# Nanobody Mutations Against a Squalene/Phytoene Synthase Family Protein

The target is a squalene/phytoene synthase family protein from *Fructilactobacillus sanfranciscensis*.

Target sequence: MNREKMMASQLETMETSEAVIKKHSSTFYYAFSKLPRYQALSIFVVYDFLRQLDDAADNNNVEQFQLIKGIWESVKNGKPNTSLGKNLQLIFQVFQIPEKLIDEMILGQEEDLKKGGY

Starting nanobody (the binder): QVQLVESGGGLVQPGGSLRLSCAASGSLDNAILAGWYRQAPGEQRESVASMIGGTDIDYADSVKGRFTISRDNAKNTVALQMNSLKPEDTAVYYCHAFMLERGKLGLYWGQGTQVTVSS

Folding the sequences together gives this model.
């Protein structure tokens, strides 16, 4: 079974993230929109998640940051309970993206939040 | 800032081969995606080959079986081996990467390298 078929049931839910990227950055959207659909949507989901983390940290919104971090923790624990978390779980498994990339980003942003959000 | 620098372009006869290489200043192990796009005169930039995560490779239909993308971890480069070249492969080829660097997400492009396939 190829990777596109493995993701088929979730591709529609990933389109929410496509809409976010199309609105947020047309340059980023055009860079990836011409990839095979399952790859493009996967990139859009990852971007959408990272954008939410980054926005919460930039705004010193500790409550929102902890909610988004919780989505990622649920993915790592194998029990995602949001559409975004379920999509992330599948994407990281299908493409074998190292979880440490997200972990290191979260740790760095938590450190910045504790130092007053410089 | 990550910088991407392409090399290996040139003029070649139809049926010939070229190998493009892209050197990155940041570790490509931190790339969610790395790949090659091309743009012919008057055309939009199009994906040629992509590597996503650790295992997924995709090729445009027009280059399948002729082009091979690969990564050299020791040199921190991404390469495109182009065989059986055709005049319609004439374009500027761009290296491209979607990477996390110092906790920030970045989209990086090289400056491009010209490939001309002509008698």
């Amino acid at each position: 079974m190829n990777r596109e078929k493995m993701m088929a049931s979730q591709l529609e839910t990933m389109e929410t993230s496509e809409a976010v990227i199309k609105k947020h950055s047309s340059t980023f959207y055009y860079a990836f929109s011409k990839l095979p659909r399952y790859q493009a949507l996967s990139i859009f989901v990852v971007y959408d998640f990272l954008r939410q983390l980054d926005d919460a940290a930039d705004n010193n919104n500790v409550e929102q940051f902890q909610l988004i971090k919780g989505i990622w923790e649920s993915v790592k624990n194998g029990k995602p309970n949001t559409s975004l978390g379920k999509n992330l779980q599948l994407i990281f498994q299908v493409f074998q993206i190292p979880e440490k990339l997200i972990d290191e980003m979260i740790l760095g942003q938590e450190e910045d939040l504790k130092k007053g959000g410089y | 800032q990550v910088q991407l620098v392409e090399s290996g372009g040139g003029l070649v006869q139809p049926g010939g081969s070229l190998r493009l290489s892209c050197a990155a200043s940041g570790s490509l192990d931190n790339a969610i995606l790395a790949g090659w796009y091309r743009q012919a005169p008057g055309e939009q930039r199009e994906s040629v080959a992509s590597m996503i995560g650790g295992t997924d490779i995709d090729y445009a239909d027009s280059v399948k079986g002729r082009f091979t993308i690969s990564r050299d971890n020791a040199k921190n480069t991404v390469a495109l081996q182009m065989n059986s070249l055709k005049p319609e492969d004439t374009a500027v080829y761009y290296c491209h990467a979607f990477m996390l660097e110092r906790g920030k997400l970045g989209l990086y492009w090289g400056q491009g390298t010209q490939v001309t396939v002509s008698s």

Every structure and every effect on binding described here is a computer prediction; nothing has been measured in a laboratory.

## 1. L33I

Leu33, in the binder's CDR1, packs against Phe32 and Ile43 of the target. Were the binder to carry L33I, how would it fare against the best design so far, which for now is the starting design?

It is predicted to do about as well, so the starting design stays. Ile33 keeps both contacts, probably because isoleucine is as greasy as leucine and much the same size.

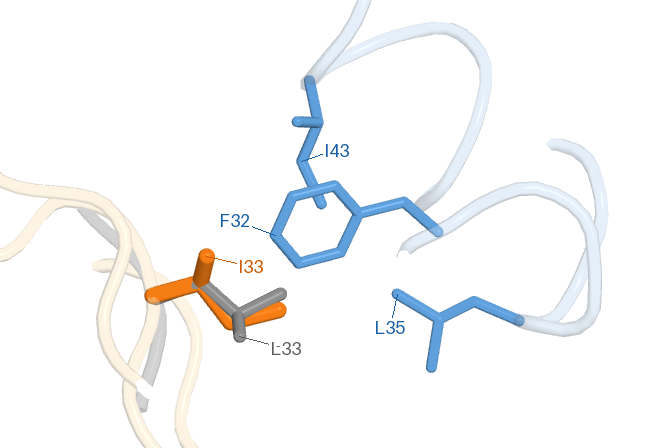
Close-up of L33I with the old side chain in gray, the new one in orange and target residues Phe32, Leu35 and Ile43 in blue. Only one of the repeated predictions is pictured each time, with dashes for its possible hydrogen bonds; the text follows the consensus of the predictions, so the two can differ.

## 2. N30G/L33I/K104W/L107F

Two of these mutations are in CDR1 and two in CDR3. Binder Asn30 only grazes target Leu101, and Lys104 grazes Asp54 and Asp58. Leu33 packs on Phe32 and Ile43, and Leu107 on Phe28, Ala31 and Phe32. How does the quadruple mutant stack up against the best design so far?

The two are predicted to be roughly level, and nothing is carried forward. Phe107 now packs on target Thr27 and Phe28, while Trp104 makes only slight contact with Met105 and Gln109. Binder Phe98 loses its packing on Phe32 and Ile43, but binder Arg102 gains salt bridges to Glu104 and Glu111. These gains and losses may offset each other.

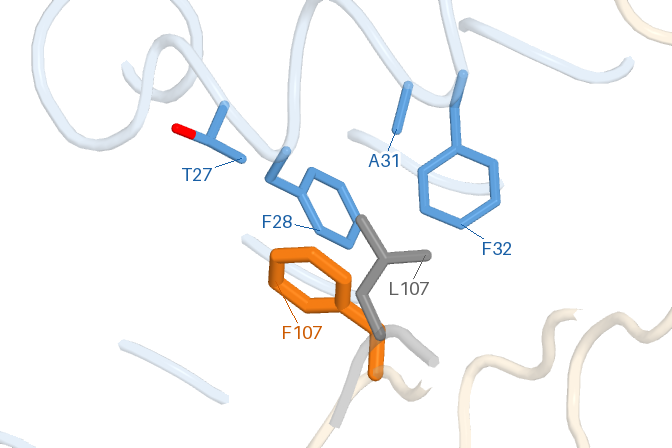
Close-up of L107F with target residues Thr27, Phe28, Ala31 and Phe32.

## 3. L107S

Leu107, late in the binder's CDR3, packs on target Phe28, Ala31 and Phe32. How does replacing it with a small, polar serine change affinity for the target?

It probably leaves affinity unchanged, and the best design so far stays as it is. Ser107 touches only Phe28, as expected of a shorter side chain. The lost packing evidently costs little in the prediction, and the contacts don't show why.

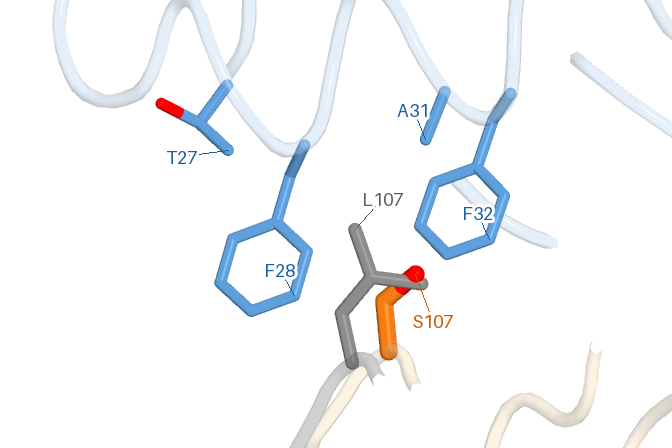
Close-up of L107S with target residues Thr27, Phe28, Ala31 and Phe32.

## 4. I32K/S50L/I52K/G53M

In CDR1, binder Ile32 lightly touches target Ile43, Val46 and Ile97. In CDR2, Ser50 hydrogen-bonds to Gln39, Ile52 packs on Gln39 and Phe95, and Gly53 brushes Phe95 and Ile97. Evaluate the quadruple mutant: better binder, worse binder, or equivalent?

It is predicted to be a far worse binder, and it is dropped. The whole nanobody settles differently on the target: Lys32 and Lys52 both pack on Phe32, and Leu50 on Thr27 and Phe28, while Met53 finds no steady partner. Two added positive charges in a largely greasy area may be part of the trouble, but the four mutations can't be separated.

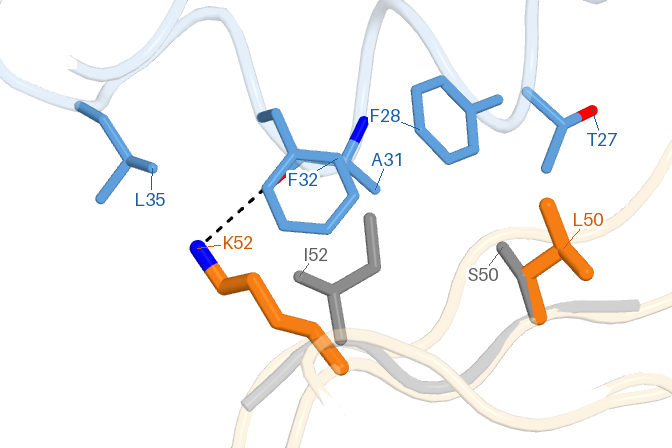
Close-up of I52K and S50L, with the old binder laid onto the new pose, and target residues Thr27, Phe28, Ala31, Phe32 and Leu35.

## 5. L33W/G53D/D56Y/I57T

Binder Leu33 packs on target Phe32 and Ile43, Gly53 lightly touches Phe95 and Ile97, and Ile57 has no steady contact. Asp56, in CDR2, does much more: it forms a salt bridge with Arg3, hydrogen-bonds to Tyr38 and Gln39, and packs on Arg3 and Phe95. Could this mutant give the binder a tighter hold on the target?

No, the predicted hold is looser, and the best design so far stands. Tyr56 still packs on Arg3, Tyr38 and Phe95 and hydrogen-bonds to Tyr38, but it has no negative charge with which to pair with Arg3. That loss probably matters, though the backbone hydrogen bond between binder Gly54 and target Phe95 also disappears, and four mutations share the result.

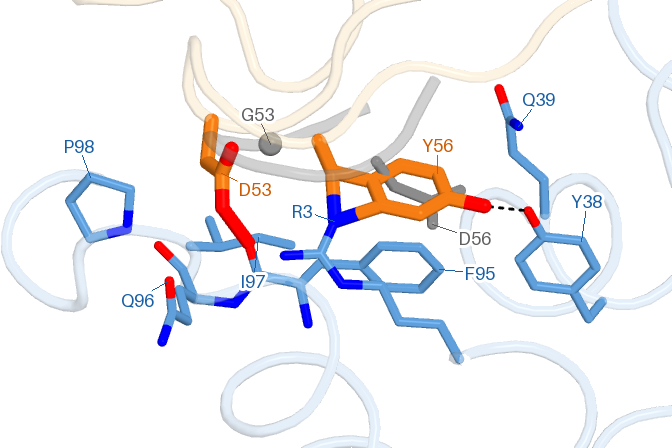
Close-up of D56Y and G53D with target residues Arg3, Tyr38, Gln39, Phe95, Gln96, Ile97 and Pro98.

## 6. G53L

Gly53, in the binder's CDR2, has no side chain and only brushes target Phe95 and Ile97. Were the binder to carry a leucine here, how would it fare against the best design so far?

It is predicted to fare worse, so glycine stays. Leu53 does pack on Ser42, Ile43, Phe95 and Ile97. Yet binder Ile52 loses its packing on Phe95, and the backbone hydrogen bond between Gly54 and Phe95 goes too. The bulk of the new side chain may be disturbing its neighbors.

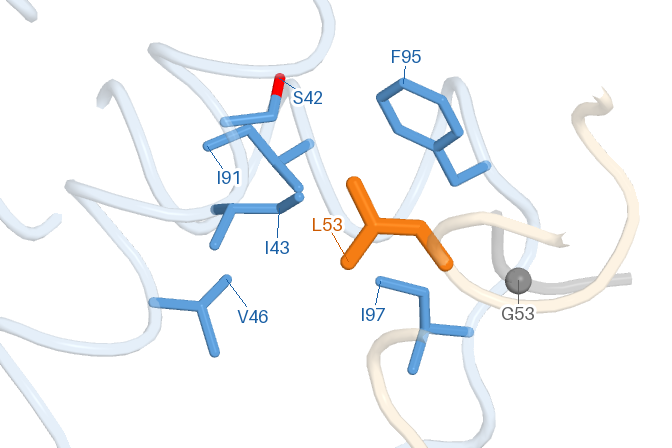
Close-up of G53L with target residues Ser42, Ile43, Val46, Ile91, Phe95 and Ile97.

## 7. T55P

Thr55, in the binder's CDR2, hydrogen-bonds to target Arg3 and packs on Gln96. How does the T55P mutant stack up against the best design so far?

They are predicted to be roughly level, so threonine stays. Pro55 has no hydroxyl group and loses the bond to Arg3, keeping only a light touch on Gln96. That hydrogen bond therefore seems to contribute little.

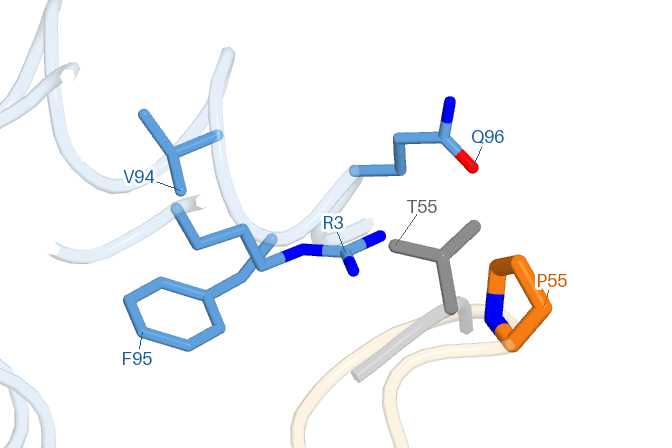
Close-up of T55P with target residues Arg3, Val94, Phe95 and Gln96.

## 8. G53K

Here binder Gly53, with its light touch on target Phe95 and Ile97, becomes a long, positively charged lysine. How does G53K change affinity for the target?

It probably lowers it, and glycine is kept. Lys53 packs on Ile97 and Pro98, and binder Arg102 gains a salt bridge to target Glu111. As with G53L, however, the backbone hydrogen bond between Gly54 and Phe95 is lost, which again suggests that a larger side chain fits poorly here.

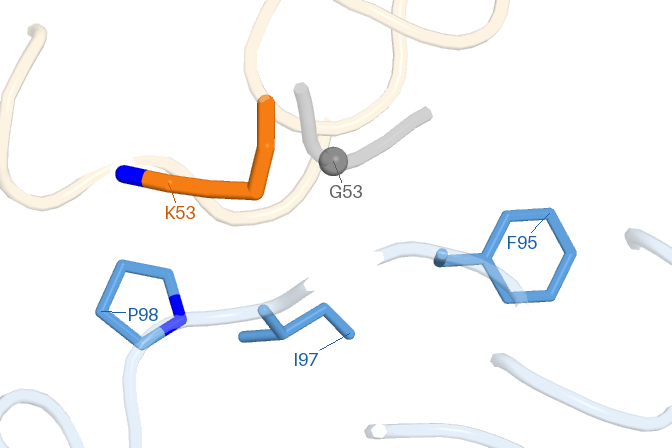
Close-up of G53K with target residues Phe95, Ile97 and Pro98.

## 9. K104R

Lys104, in the binder's CDR3, sits close to target Asp54 and Asp58 but makes only slight contact. Evaluate K104R: better binder, worse binder, or equivalent?

It is predicted to be equivalent, so lysine remains. Arg104 forms salt bridges with both aspartates. Elsewhere, binder Gln44 loses its hydrogen bond to target Lys34, and Leu107 and Trp109 lose their packing on Ala31, which may cancel the gain.

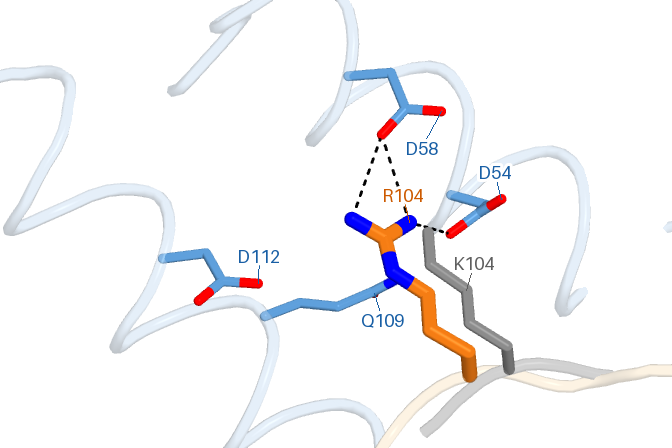
Close-up of K104R with target residues Asp54, Asp58, Gln109 and Asp112.

## 10. F98R

Phe98, in the binder's CDR3, packs on four target residues: Phe28, Phe32, Ile43 and Tyr47. Could F98R give the binder a tighter hold on the target?

No, the predicted hold is far looser, and phenylalanine stays. The model can't place this mutant reliably, so there are no new contacts to read. The likely reason is that a charged arginine is a poor substitute for an aromatic ring among such greasy neighbors.

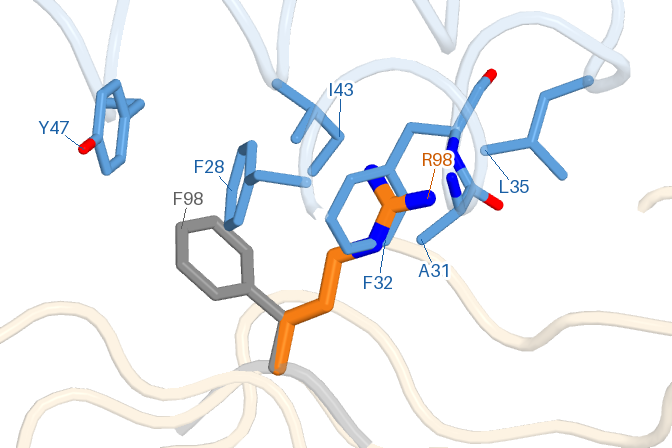
Close-up of F98R, laid onto the earlier design's pose, with target residues Phe28, Ala31, Phe32, Leu35, Ile43 and Tyr47.

## 11. D58L

Asp58, at the end of the binder's CDR2 contacts, packs on target Gln39. Were the binder to carry leucine here instead, how would it fare against the best design so far?

It is predicted to come out on par, and aspartate stays. Leu58 packs on the same Gln39, so the negative charge appears not to be essential at this position.

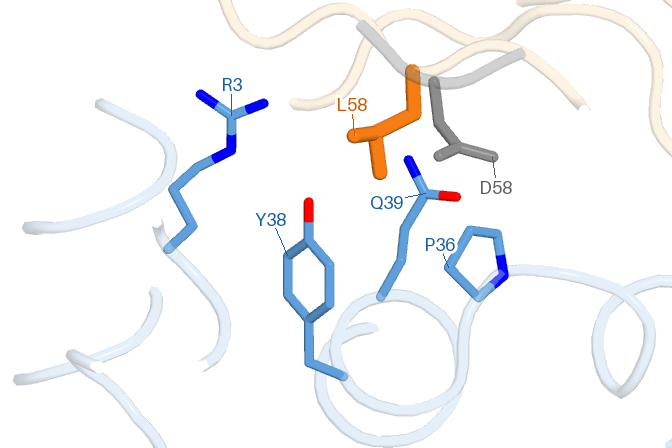
Close-up of D58L with target residues Arg3, Pro36, Tyr38 and Gln39.

## 12. L33W

Binder Leu33, packed on target Phe32 and Ile43, now becomes a much larger tryptophan, with no other mutation. How does the mutant stack up against the best design so far?

It is predicted to be roughly level, so leucine stays. Trp33 keeps both contacts and adds Leu35, while binder Leu107 and Trp109 lose their packing on Ala31. The extra surface may simply be paid for elsewhere.

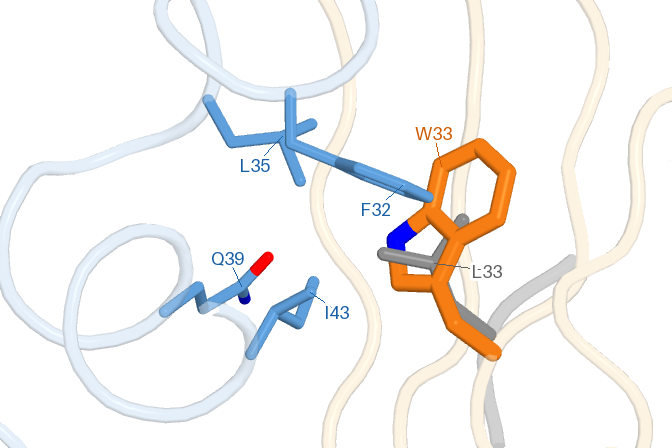
Close-up of L33W with target residues Phe32, Leu35, Gln39 and Ile43.

## 13. I32E/F98Y/L100A/G103I

Binder Ile32 lightly touches target Ile43, Val46 and Ile97, and Gly103 brushes Met105 and Gln109. Phe98 packs on Phe28, Phe32, Ile43 and Tyr47, and Leu100 on Leu50 and Leu101. How does changing all four affect affinity for the target?

It probably lowers it greatly, and none of the four is kept. No reliable placement emerges, so the new contacts are unknown. A negative charge at 32 and a smaller side chain at 100 both plausibly weaken greasy packing, but the blame can't be divided.

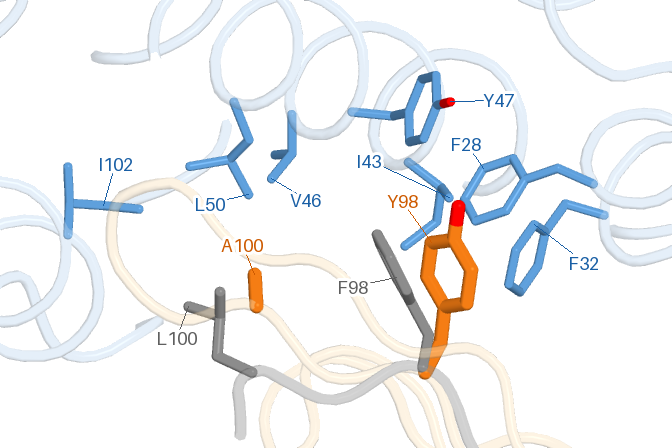
Close-up of F98Y and L100A, laid onto the earlier design's pose, with target residues Phe28, Phe32, Ile43, Val46, Tyr47, Leu50 and Ile102.

## 14. I32P/S50Y/D56S/L107R

Binder Ile32 has its light contacts with target Ile43, Val46 and Ile97, and Ser50 its hydrogen bond to Gln39. Asp56 holds Arg3, Tyr38 and Gln39 and packs on Phe95, while Leu107 packs on Phe28, Ala31 and Phe32. Evaluate the mutant: better binder, worse binder, or equivalent?

It is predicted to be a far worse binder, and the best design so far is unchanged. Once more the model finds no dependable placement. Serine at 56 can't supply the charge that pairs with Arg3, which may contribute, but this mutant doesn't isolate it.

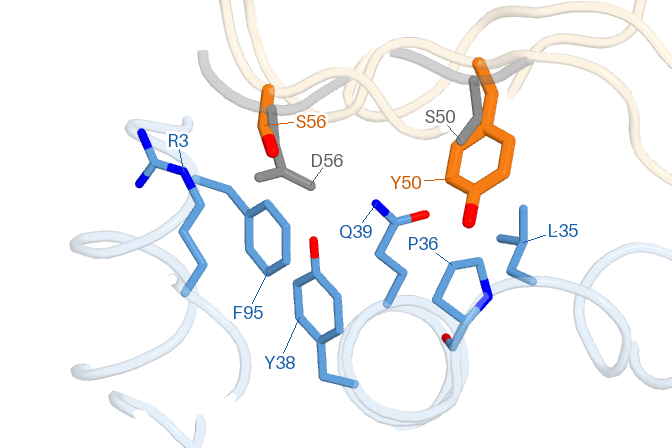
Close-up of D56S and S50Y, laid onto the earlier design's pose, with target residues Arg3, Leu35, Pro36, Tyr38, Gln39 and Phe95.

## 15. I52L/T55V/D58N/G103L

Three of these mutations are in the binder's CDR2. Ile52 packs on target Gln39 and Phe95, Thr55 hydrogen-bonds to Arg3 and packs on Gln96, and Asp58 packs on Gln39. The fourth is in CDR3, where Gly103 barely meets Met105 and Gln109. Could this mutant give the binder a tighter hold on the target?

Yes, a tighter hold is predicted, and all four mutations are carried forward. Leu52 adds Ile43 to its contacts, Val55 packs on Arg3, Phe95 and Gln96, Asn58 moves to Pro36, and Leu103 packs on Met105 and Gly108. More greasy contact is the likely theme, though no single mutation can claim the gain.

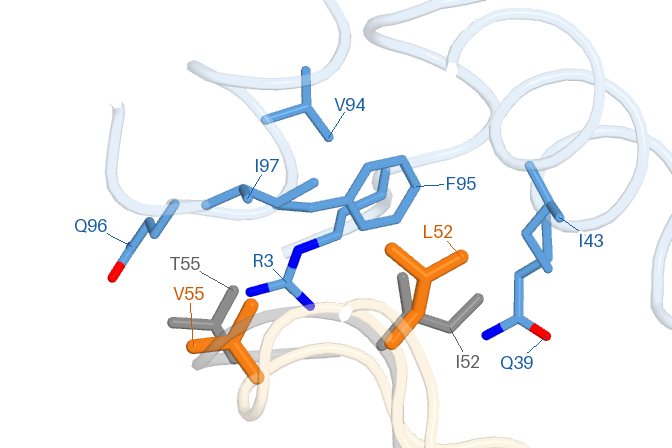
Close-up of T55V and I52L with target residues Arg3, Gln39, Ile43, Val94, Phe95, Gln96 and Ile97.

## 16. L107Q

In this new best design so far, binder Leu107 packs only on target Phe32. Were it to become glutamine, how would the binder fare?

It is predicted to do better, and L107Q joins the four mutations already kept. The side chain of Gln107 hydrogen-bonds to the backbone of target Thr27 and packs on Phe28. A polar side chain long enough to do both probably suits this spot.

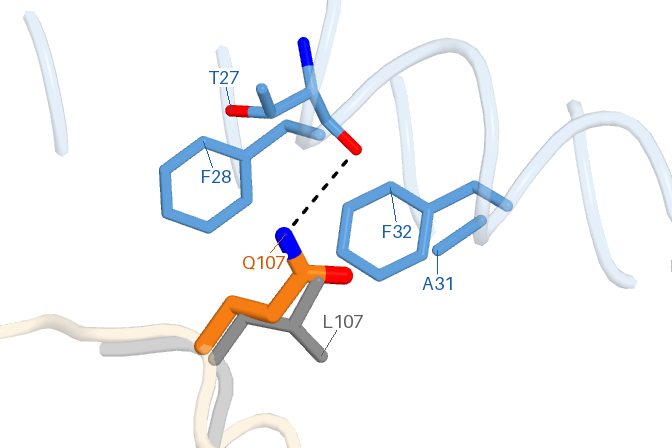
Close-up of L107Q with target residues Thr27, Phe28, Ala31 and Phe32.

## 17. L100F

Leu100, in the binder's CDR3, now packs on target Leu101. How does a larger, aromatic phenylalanine here stack up against the best design so far?

The two are predicted to be roughly level, so leucine stays. Phe100 reaches Leu50, Leu101 and Met105, but Gln107 loses its hydrogen bond to the backbone of Thr27. That loss may offset the added packing.

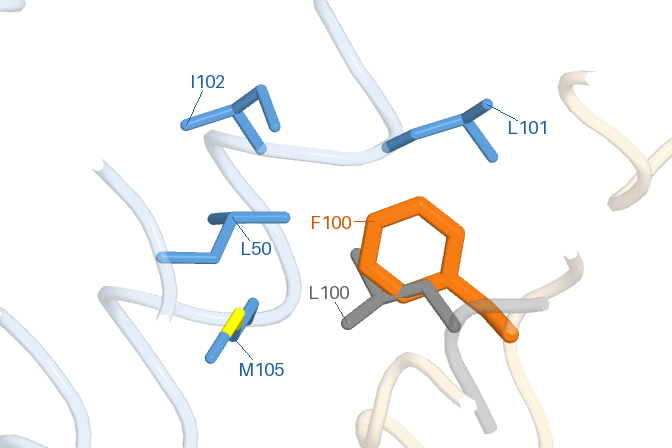
Close-up of L100F with target residues Leu50, Leu101, Ile102 and Met105.

## The overall best design

The best design overall is the starting nanobody with I52L/T55V/D58N/G103L/L107Q. It is predicted to bind far better than the start.

Final nanobody: QVQLVESGGGLVQPGGSLRLSCAASGSLDNAILAGWYRQAPGEQRESVASMLGGVDINYADSVKGRFTISRDNAKNTVALQMNSLKPEDTAVYYCHAFMLERLKLGQYWGQGTQVTVSS

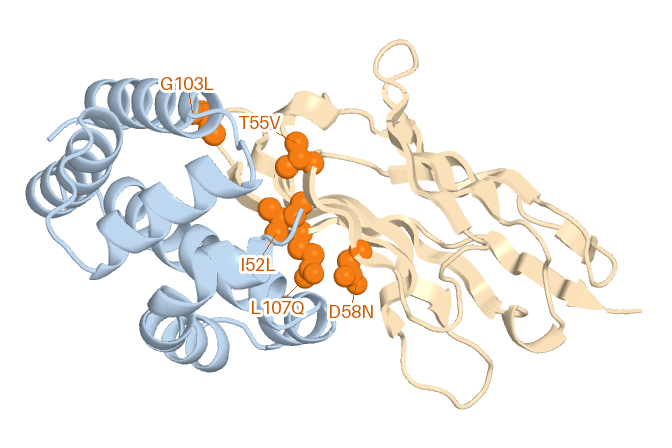
The whole final complex, with the target in pale blue, the binder in pale orange and the side chains that differ from the start as orange spheres.

## What this target wants from a binder

The predictions favor a greasy core. Binder Phe98 sits at its center, among target Phe28, Phe32, Ile43 and Tyr47, and should stay aromatic and uncharged: arginine alone is predicted to be ruinous, while tyrosine was tried only in a failing group. Position 33 accepts leucine, isoleucine or tryptophan, and position 100 accepts leucine or phenylalanine. Charge at position 32 is best avoided, though that warning comes only from grouped mutations.

At the edge near target Arg3, Asp56 is worth keeping for its salt bridge and hydrogen bonds; both mutants that lack it do worse, each with other changes present. Position 53 favors glycine, since leucine and lysine each weaken predicted binding on their own. Leucine at 52 and 103, valine at 55 and asparagine at 58 are favored as a set, with their separate shares unknown.

Position 107 tolerates serine but prefers glutamine, which can bond to the backbone of Thr27 and still pack on Phe28. The broader lesson is that a new contact helps only if the neighboring ones survive: several mutants here gain packing or salt bridges and are still predicted to be no better.